Interviewer: The target is ClpA, the ATP-binding subunit of the ATP-dependent Clp protease, from Streptomyces.

Target sequence: MDRMAHDTTPCTTPRFDALVAEAGRIAVSLGHRHTGAEHLMLALLRDPDAVPTQVLAELVEPSDIDKRLLTLVTSPTYHENRHTDRPRP

Starting nanobody, numbered sequentially rather than by an antibody scheme: QVQLQESGGGLVQPGGSLRLSCAASGSISNILVMGWYRQAPGKQREPVAISDIDGFAVYAEPVKGRFTISRDNAQNKVYLQMNSLKPEDTAVYYCWLLLDEGLRQSWGQGTQVTVSS

This is the structural model for those sequences.
């Protein structure tokens, strides 16, 4: 009986790789110096064929989340938090 | 292409008020966020007030309670009412917007606000 391989990291799919790349592009277009979960979420929300996006669309309009998230990540509060690298209450 | 035209800057005494206006024109697609940045001498440009199309707004801490952002979505205009101005508010103020297409930013040329006795 085989045990798991030494490298247990699953391969990524082309859609996943494209999503990560898009998150990076979004960060650059917003003038941000690193890519975070917020950029990945924006990339996901803007991919209507992604399963998580389709599930969200059954519950809320993805564009409403997209709009609010874009407002927050372009806001003064986000700018200050990124410069300090520490969460603020 | 989108063009931004600011107006309303000037010289004002401490405690005074100014109202900045900005009109967007040109090939306007869906504008997601509009707002105002400022750059004081020797400092980096920083966001001051940002508003989405539904009126949700976020302000920099030093201007809360003194500055109010508002939008006229029908005319693609954004305003900044600046009250109780302080010398520390002296800067070039830039109109800014974010387009849905490509999440592209657009900038105005800037308008000088000087708060001085």
């Amino acid at each position: 009986m085989d045990r798991m391989a030494h490298d247990t990291t699953p391969c990524t799919t082309p859609r996943f790789d494209a999503l990560v790349a898009e998150a990076g592009r979004i960060a650059v277009s917003l003038g941000h110096r690193h890519t975070g979960a917020e950029h990945l979420m924006l990339a996901l929300l803007r991919d209507p064929d992604a399963v998580p996006t389709q599930v969200l669309a059954e519950l809320v309009e993805p564009s409403d989340i997209d709009k609010r998230l874009l407002t927050l990540v372009t806001s003064p509060t986000y700018h200050e938090n990124r410069h300090t690298d520490r969460p603020r209450p | 292409q989108v063009q931004l035209q600011e107006s309303g800057g000037g010289l004002v005494q401490p405690g005074g008020s100014l109202r900045l206006s900005c009109a967007a024109s040109g090939s306007i697609s869906n504008i997601l966020v509009m707002g105002w940045y400022r750059q004081a001498p020797g400092k980096q440009r920083e966001p001051v007030a940002i508003s989405d199309i539904d009126g949700f707004a976020v302000y920099a801490e030093p201007v809360k309670g003194r500055f109010t952002i508002s939008r006229d979505n029908a005319q693609n205009k954004v305003y900044l009412q600046m009250n109780s101005l302080k010398p520390e508010d002296t800067a070039v103020y830039y109109c800014w917007l974010l387009l849905d297409e490509g999440l592209r930013q657009s900038w105005g040329q800037g308008t000088q606000v000087t708060v001085s006795s």

Designer: The structures and binding effects here are model predictions, so experiments might show something different.

Interviewer: What does D52S+L98P do to the starting nanobody?

Designer: It is predicted to weaken binding greatly. In the parent, D52 in CDR2 rests against target K67, and L98 in CDR3 against target L30 and L70. The edited nanobody has no reliable placement. Proline could distort CDR3, but either edit may be responsible.

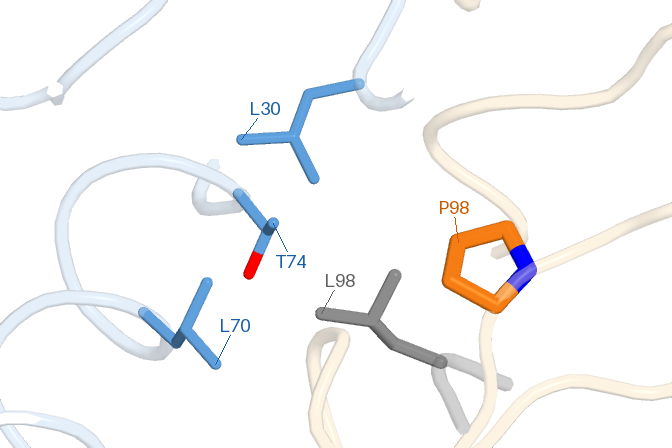
Binder edit L98P beside target L30, L70 and T74, with the old side chain gray, the new one orange and target residues blue. Each close-up shows one of several predicted models, with close polar atoms joined by dashes; the discussion ignores those that don't recur across predictions.

Interviewer: What about L98I+L103G?

Designer: Predicted affinity decreases sharply, and the complex cannot be modelled confidently. The parent's L103, also in CDR3, lies against target I26, R46 and L70. Glycine removes that side chain, while isoleucine reshapes position 98, so both edits may disturb the same largely hydrophobic patch.

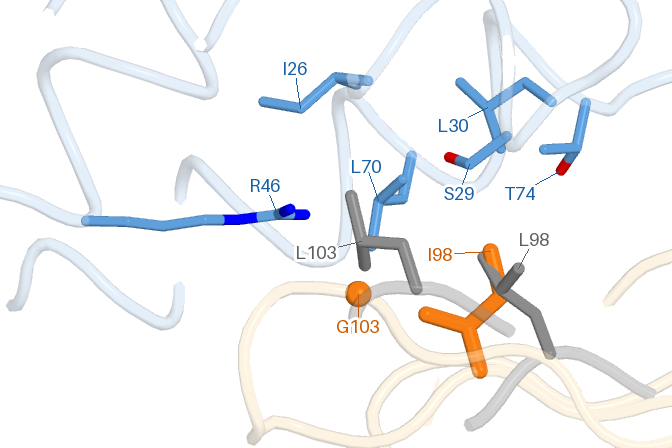
Binder edits L98I+L103G with target I26, L30, R46 and L70.

Interviewer: And I50T+D100Y?

Designer: The modelled interaction gets stronger, making this the new parent. In CDR3, D100 has a salt bridge and a backbone hydrogen bond to target R46, but sits near the like-charged target D66. Y100 instead hydrogen-bonds to D66 and lies along D66, K67 and L70, plausibly trading repulsion for a better fit.

In CDR2, position 50 shifts from target S75 to P76. Binder L32 picks up K67 and L70, and D52 meets T71, while binder I53, D54 and F56 lose contacts, including D54's salt bridge to K67. Neither edit can take sole credit.

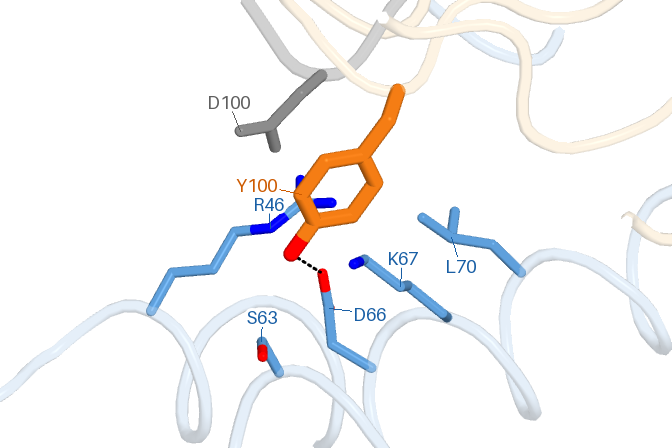
Binder edit D100Y with target R46, D66, K67 and L70.

Interviewer: How does V33G+L103A compare with that parent?

Designer: It is computed to be highly unfavorable. V33 in CDR1 only grazes target T71 and T74, whereas L103 nestles among target I26, L30, R46 and L70. Neither smaller replacement keeps a stable contact. Binder D54 gains a salt bridge to target R68, which apparently cannot make up for the lost packing.

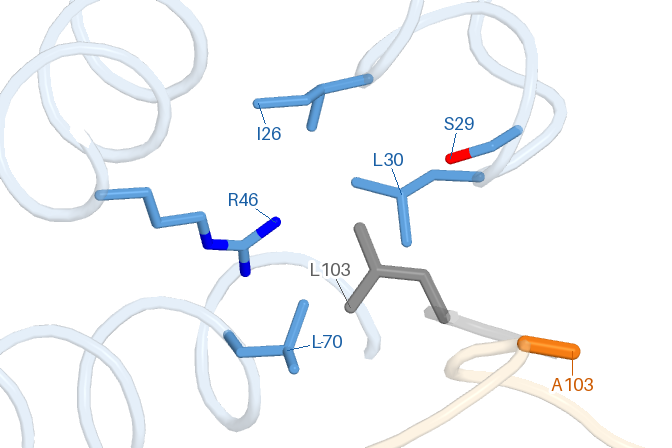
Binder edit L103A with target I26, L30, R46 and L70.

Interviewer: What happens with V33Q+Q105M?

Designer: Predicted affinity falls steeply, with no dependable bound arrangement. In the parent, V33 just brushes target T71 and T74, and Q105 in CDR3 does the same at target S29, L30 and G31. Such light contacts don't explain the loss.

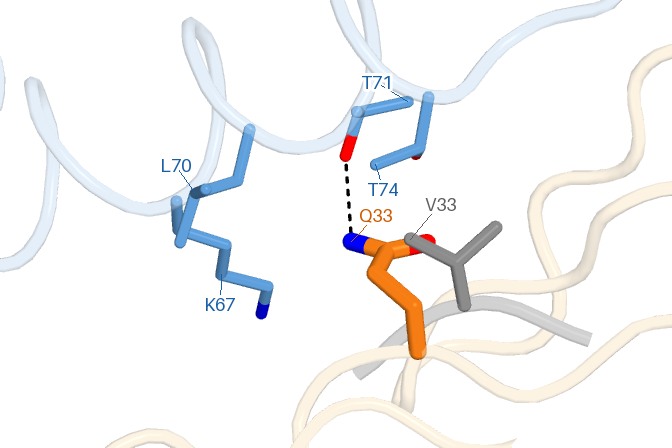
Binder edit V33Q with target K67, L70, T71 and T74.

Interviewer: Where does L32Y+D52H lead?

Designer: To a much weaker modelled interaction. The parent sets L32, in CDR1, against target K67 and L70, and D52 against target T71. Both edits put rings against this helix and may crowd it, though the new placement is too uncertain to tell.

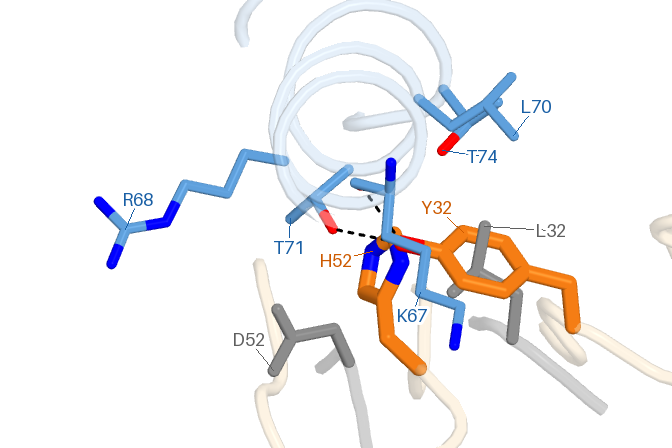
Binder edits L32Y+D52H with target K67, L70 and T71.

Interviewer: How does Y100V+L103F fare?

Designer: It is predicted to be very harmful. V100 makes a backbone hydrogen bond to target R46 but gives up the tyrosine's bond to D66 and its packing along the helix. F103 touches the same target residues as leucine, and binder L98 regains L70. The lost tyrosine contacts are a likely cost, and the phenylalanine ring may also fit poorly.

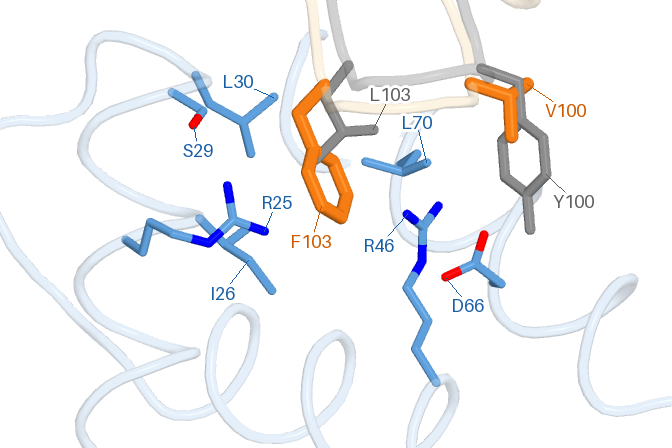
Binder edits Y100V+L103F with target I26, L30, R46, D66 and L70.

Interviewer: What comes of T50I+L103G?

Designer: A large decrease in predicted affinity, and no trustworthy pose. The parent's T50 touches target P76, and isoleucine restores the starting residue there. Glycine again strips the side chain that fills the patch around target I26 and L70. I suspect position 103, although it is not changed alone.

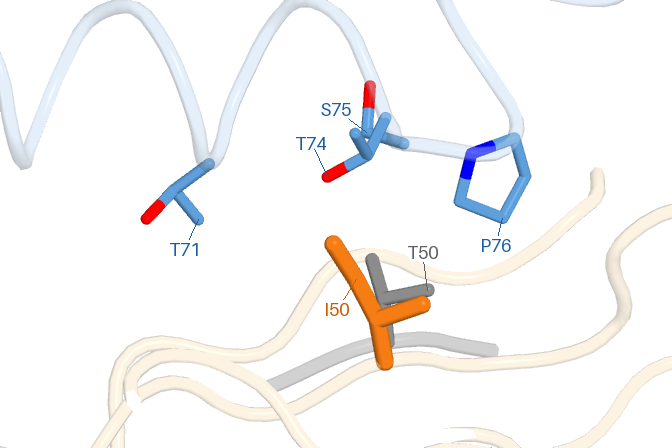
Binder edit T50I with target T71, T74, S75 and P76.

Interviewer: And T50Q+V58Y, both in CDR2?

Designer: The pair is computed to be unfavorable. Q50 keeps target P76, adds S75 and hydrogen-bonds to the backbone of T71. V58 lies over target S75, P76 and T77, while Y58 leaves T77 and extends to T71 and L72. The added contacts bring no predicted benefit, and they don't reveal why.

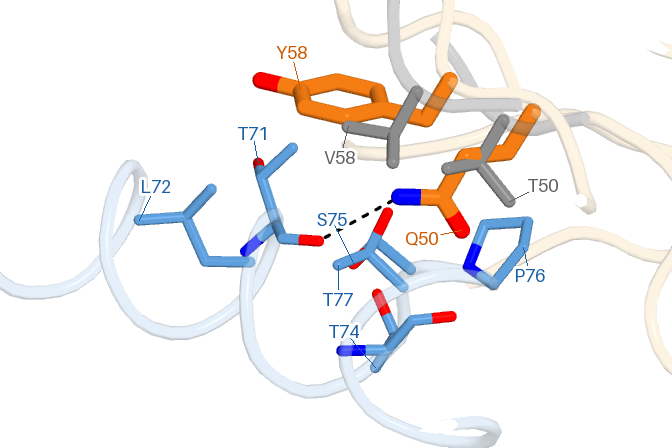
Binder edits T50Q+V58Y with target T71, L72, S75, P76 and T77.

Interviewer: What does Y100V+L103I do?

Designer: It is predicted to weaken binding. V100 again swaps the tyrosine's contacts for a backbone bond to target R46. I103 keeps leucine's packing partners and adds a backbone hydrogen bond to target S29. The loss is smaller than with Y100V+L103F, which differs only at 103, so isoleucine appears to suit this patch better than phenylalanine.

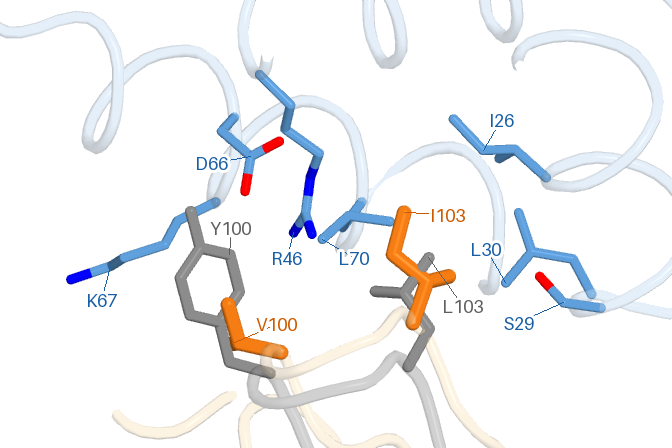
Binder edits Y100V+L103I with target I26, S29, L30, R46, D66 and L70.

Interviewer: How about Y100L+L103D?

Designer: The modelled interaction gets far weaker. Of the tyrosine's partners, L100 retains only target K67. D103 forms a salt bridge with target R46 but abandons I26, L30 and L70. A charge pair seems a poor substitute for covering those nonpolar side chains, though the loss at 100 may contribute too.

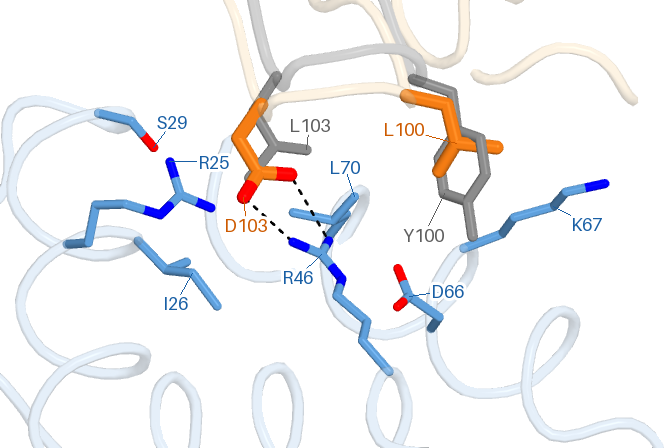
Binder edits Y100L+L103D with target I26, R46, D66, K67 and L70.

Interviewer: What is the effect of L32E+V58Y?

Designer: Predicted affinity is essentially unchanged, and the parent stays. E32 keeps leucine's contact with target K67 but loses L70. Y58 holds on to target S75 and trades P76 and T77 for T71 and L72. Both edits may be harmless, or their effects may cancel. Since tyrosine is tolerated here, T50Q becomes the likelier cause of the T50Q+V58Y result.

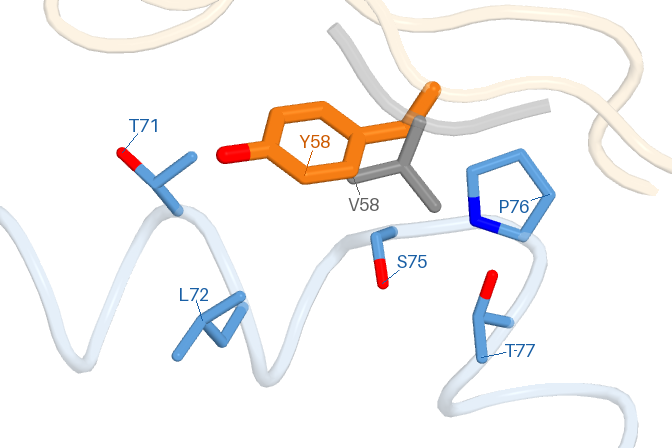
Binder edit V58Y with target T71, L72, S75, P76 and T77.

Interviewer: What about L98R alone?

Designer: That edit is predicted to be severely harmful. The parent's L98 leans on target L30, and with arginine no credible complex emerges. A long, charged side chain probably sits badly beside the target's leucines. Here the effect belongs to position 98 itself.

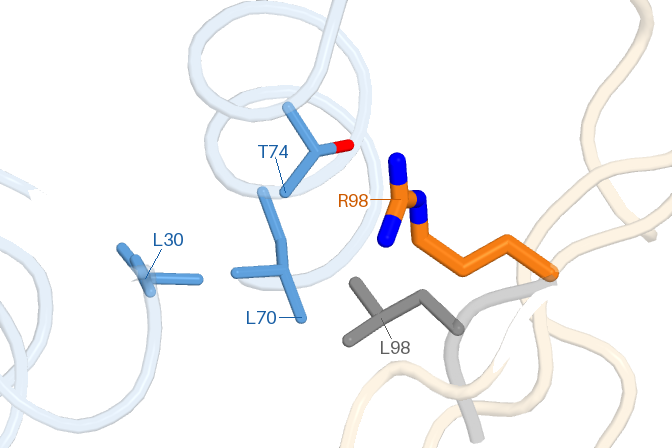
Binder edit L98R with target L30, L70 and T74.

Interviewer: And V58D alone?

Designer: Predicted affinity increases, and this design becomes the parent. Valine merely rests on target S75, P76 and T77. Aspartate still lies against S75 and P76, but hydrogen-bonds to S75 and to both the side chain and backbone of T77. Binder D52 also gains a hydrogen bond to target T71. A short carboxylate seems well matched to the hydroxyls and backbone where this target loop enters a helix.

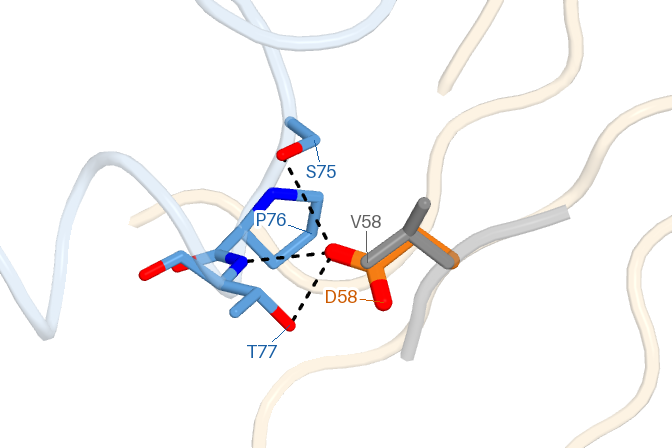
Binder edit V58D with target S75, P76 and T77.

Interviewer: How does L32Y+T50L compare?

Designer: Modelled binding gets weaker. Y32 keeps target K67 but loses leucine's contact with L70, while L50 spreads beyond target P76 onto T74 and S75. E32 also loses L70 without a net penalty in its design, so that alone is an unconvincing explanation. Extra bulk at either position may be the cost.

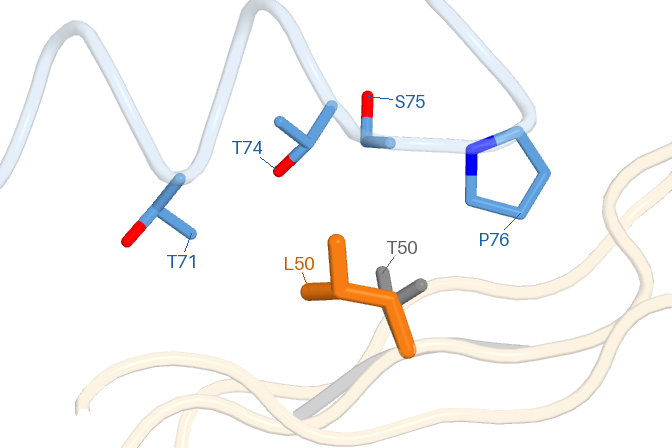
Binder edit T50L with target T71, T74, S75 and P76.

Interviewer: What happens with G102T+L103I in CDR3?

Designer: The pair is predicted to strengthen binding, so both edits carry forward. Neither G102 nor T102 has a lasting target contact. In this parent, L103 touches target I26, R46 and L70, and I103 adds L30. Binder L98 now reaches L70, and the backbones of binder Y100 and E101 hydrogen-bond to R46.

Threonine may stiffen the loop while isoleucine fills the patch, but their shares cannot be separated. L103I also appears in the unfavorable design with Y100V, so it is no guarantee of a predicted gain.

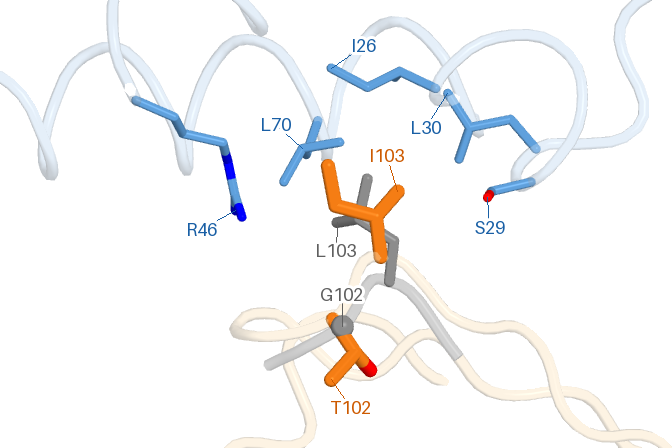
Binder edits G102T+L103I with target I26, L30, R46 and L70.

Interviewer: And D58L+I103L?

Designer: It is computed to be unfavorable. L58 touches only target S75, giving up P76 and the aspartate's hydrogen bonds to T77. L103 loses target L30, and binder L98 leaves L70. A like-charge encounter between binder E61 and target E80 disappears, but that apparently does not offset the losses.

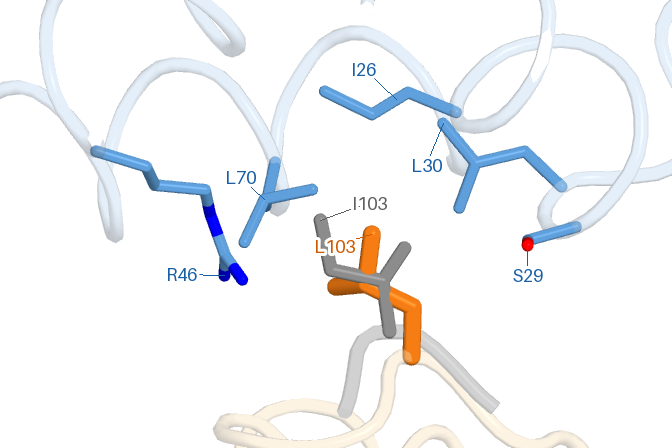
Binder edit I103L with target I26, L30, R46 and L70.

Interviewer: Which design is best overall?

Designer: The one carrying I50T+V58D+D100Y+G102T+L103I. Its predicted affinity is far higher than the starting nanobody's, and its interface is modelled with confidence.

Final sequence: QVQLQESGGGLVQPGGSLRLSCAASGSISNILVMGWYRQAPGKQREPVATSDIDGFADYAEPVKGRFTISRDNAQNKVYLQMNSLKPEDTAVYYCWLLLYETIRQSWGQGTQVTVSS

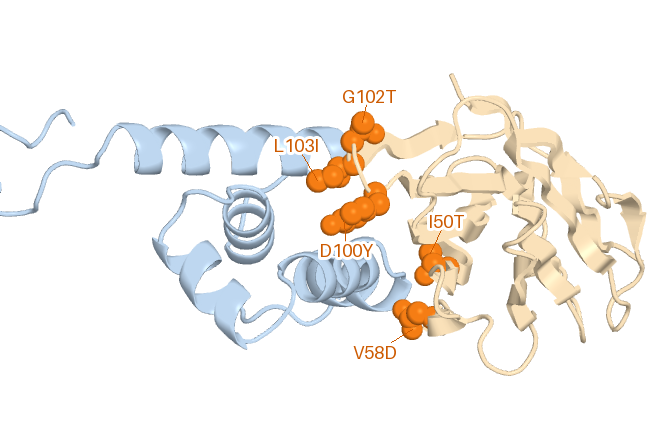
The whole final complex, with the target pale blue, the binder pale orange and side chains that differ from the start as orange spheres.

Interviewer: What does this target want from a binder?

Designer: The predictions favor medium-sized hydrophobic side chains against target I26, L30 and L70, supplied by binder I103 and L98. They favor tyrosine at 100, lying along the helix and hydrogen-bonding to target D66, while the CDR3 backbone engages R46. At target S75, P76 and T77 they favor aspartate at 58, the only gain traced to a single edit, with the small T50 nearby.

Supporting contacts come from binder L32 on target K67 and L70, D52 on T71, W96 on T74, P47 on P76 and H79, and Q105 on S29 and L30.

The clearest thing to avoid is arginine at 98. On the evidence of paired edits, the predictions also disfavor tiny, charged or aromatic residues at 103, valine or leucine at 100, larger residues at 50, and replacing V33. Extra contacts or a new salt bridge do not by themselves raise predicted affinity.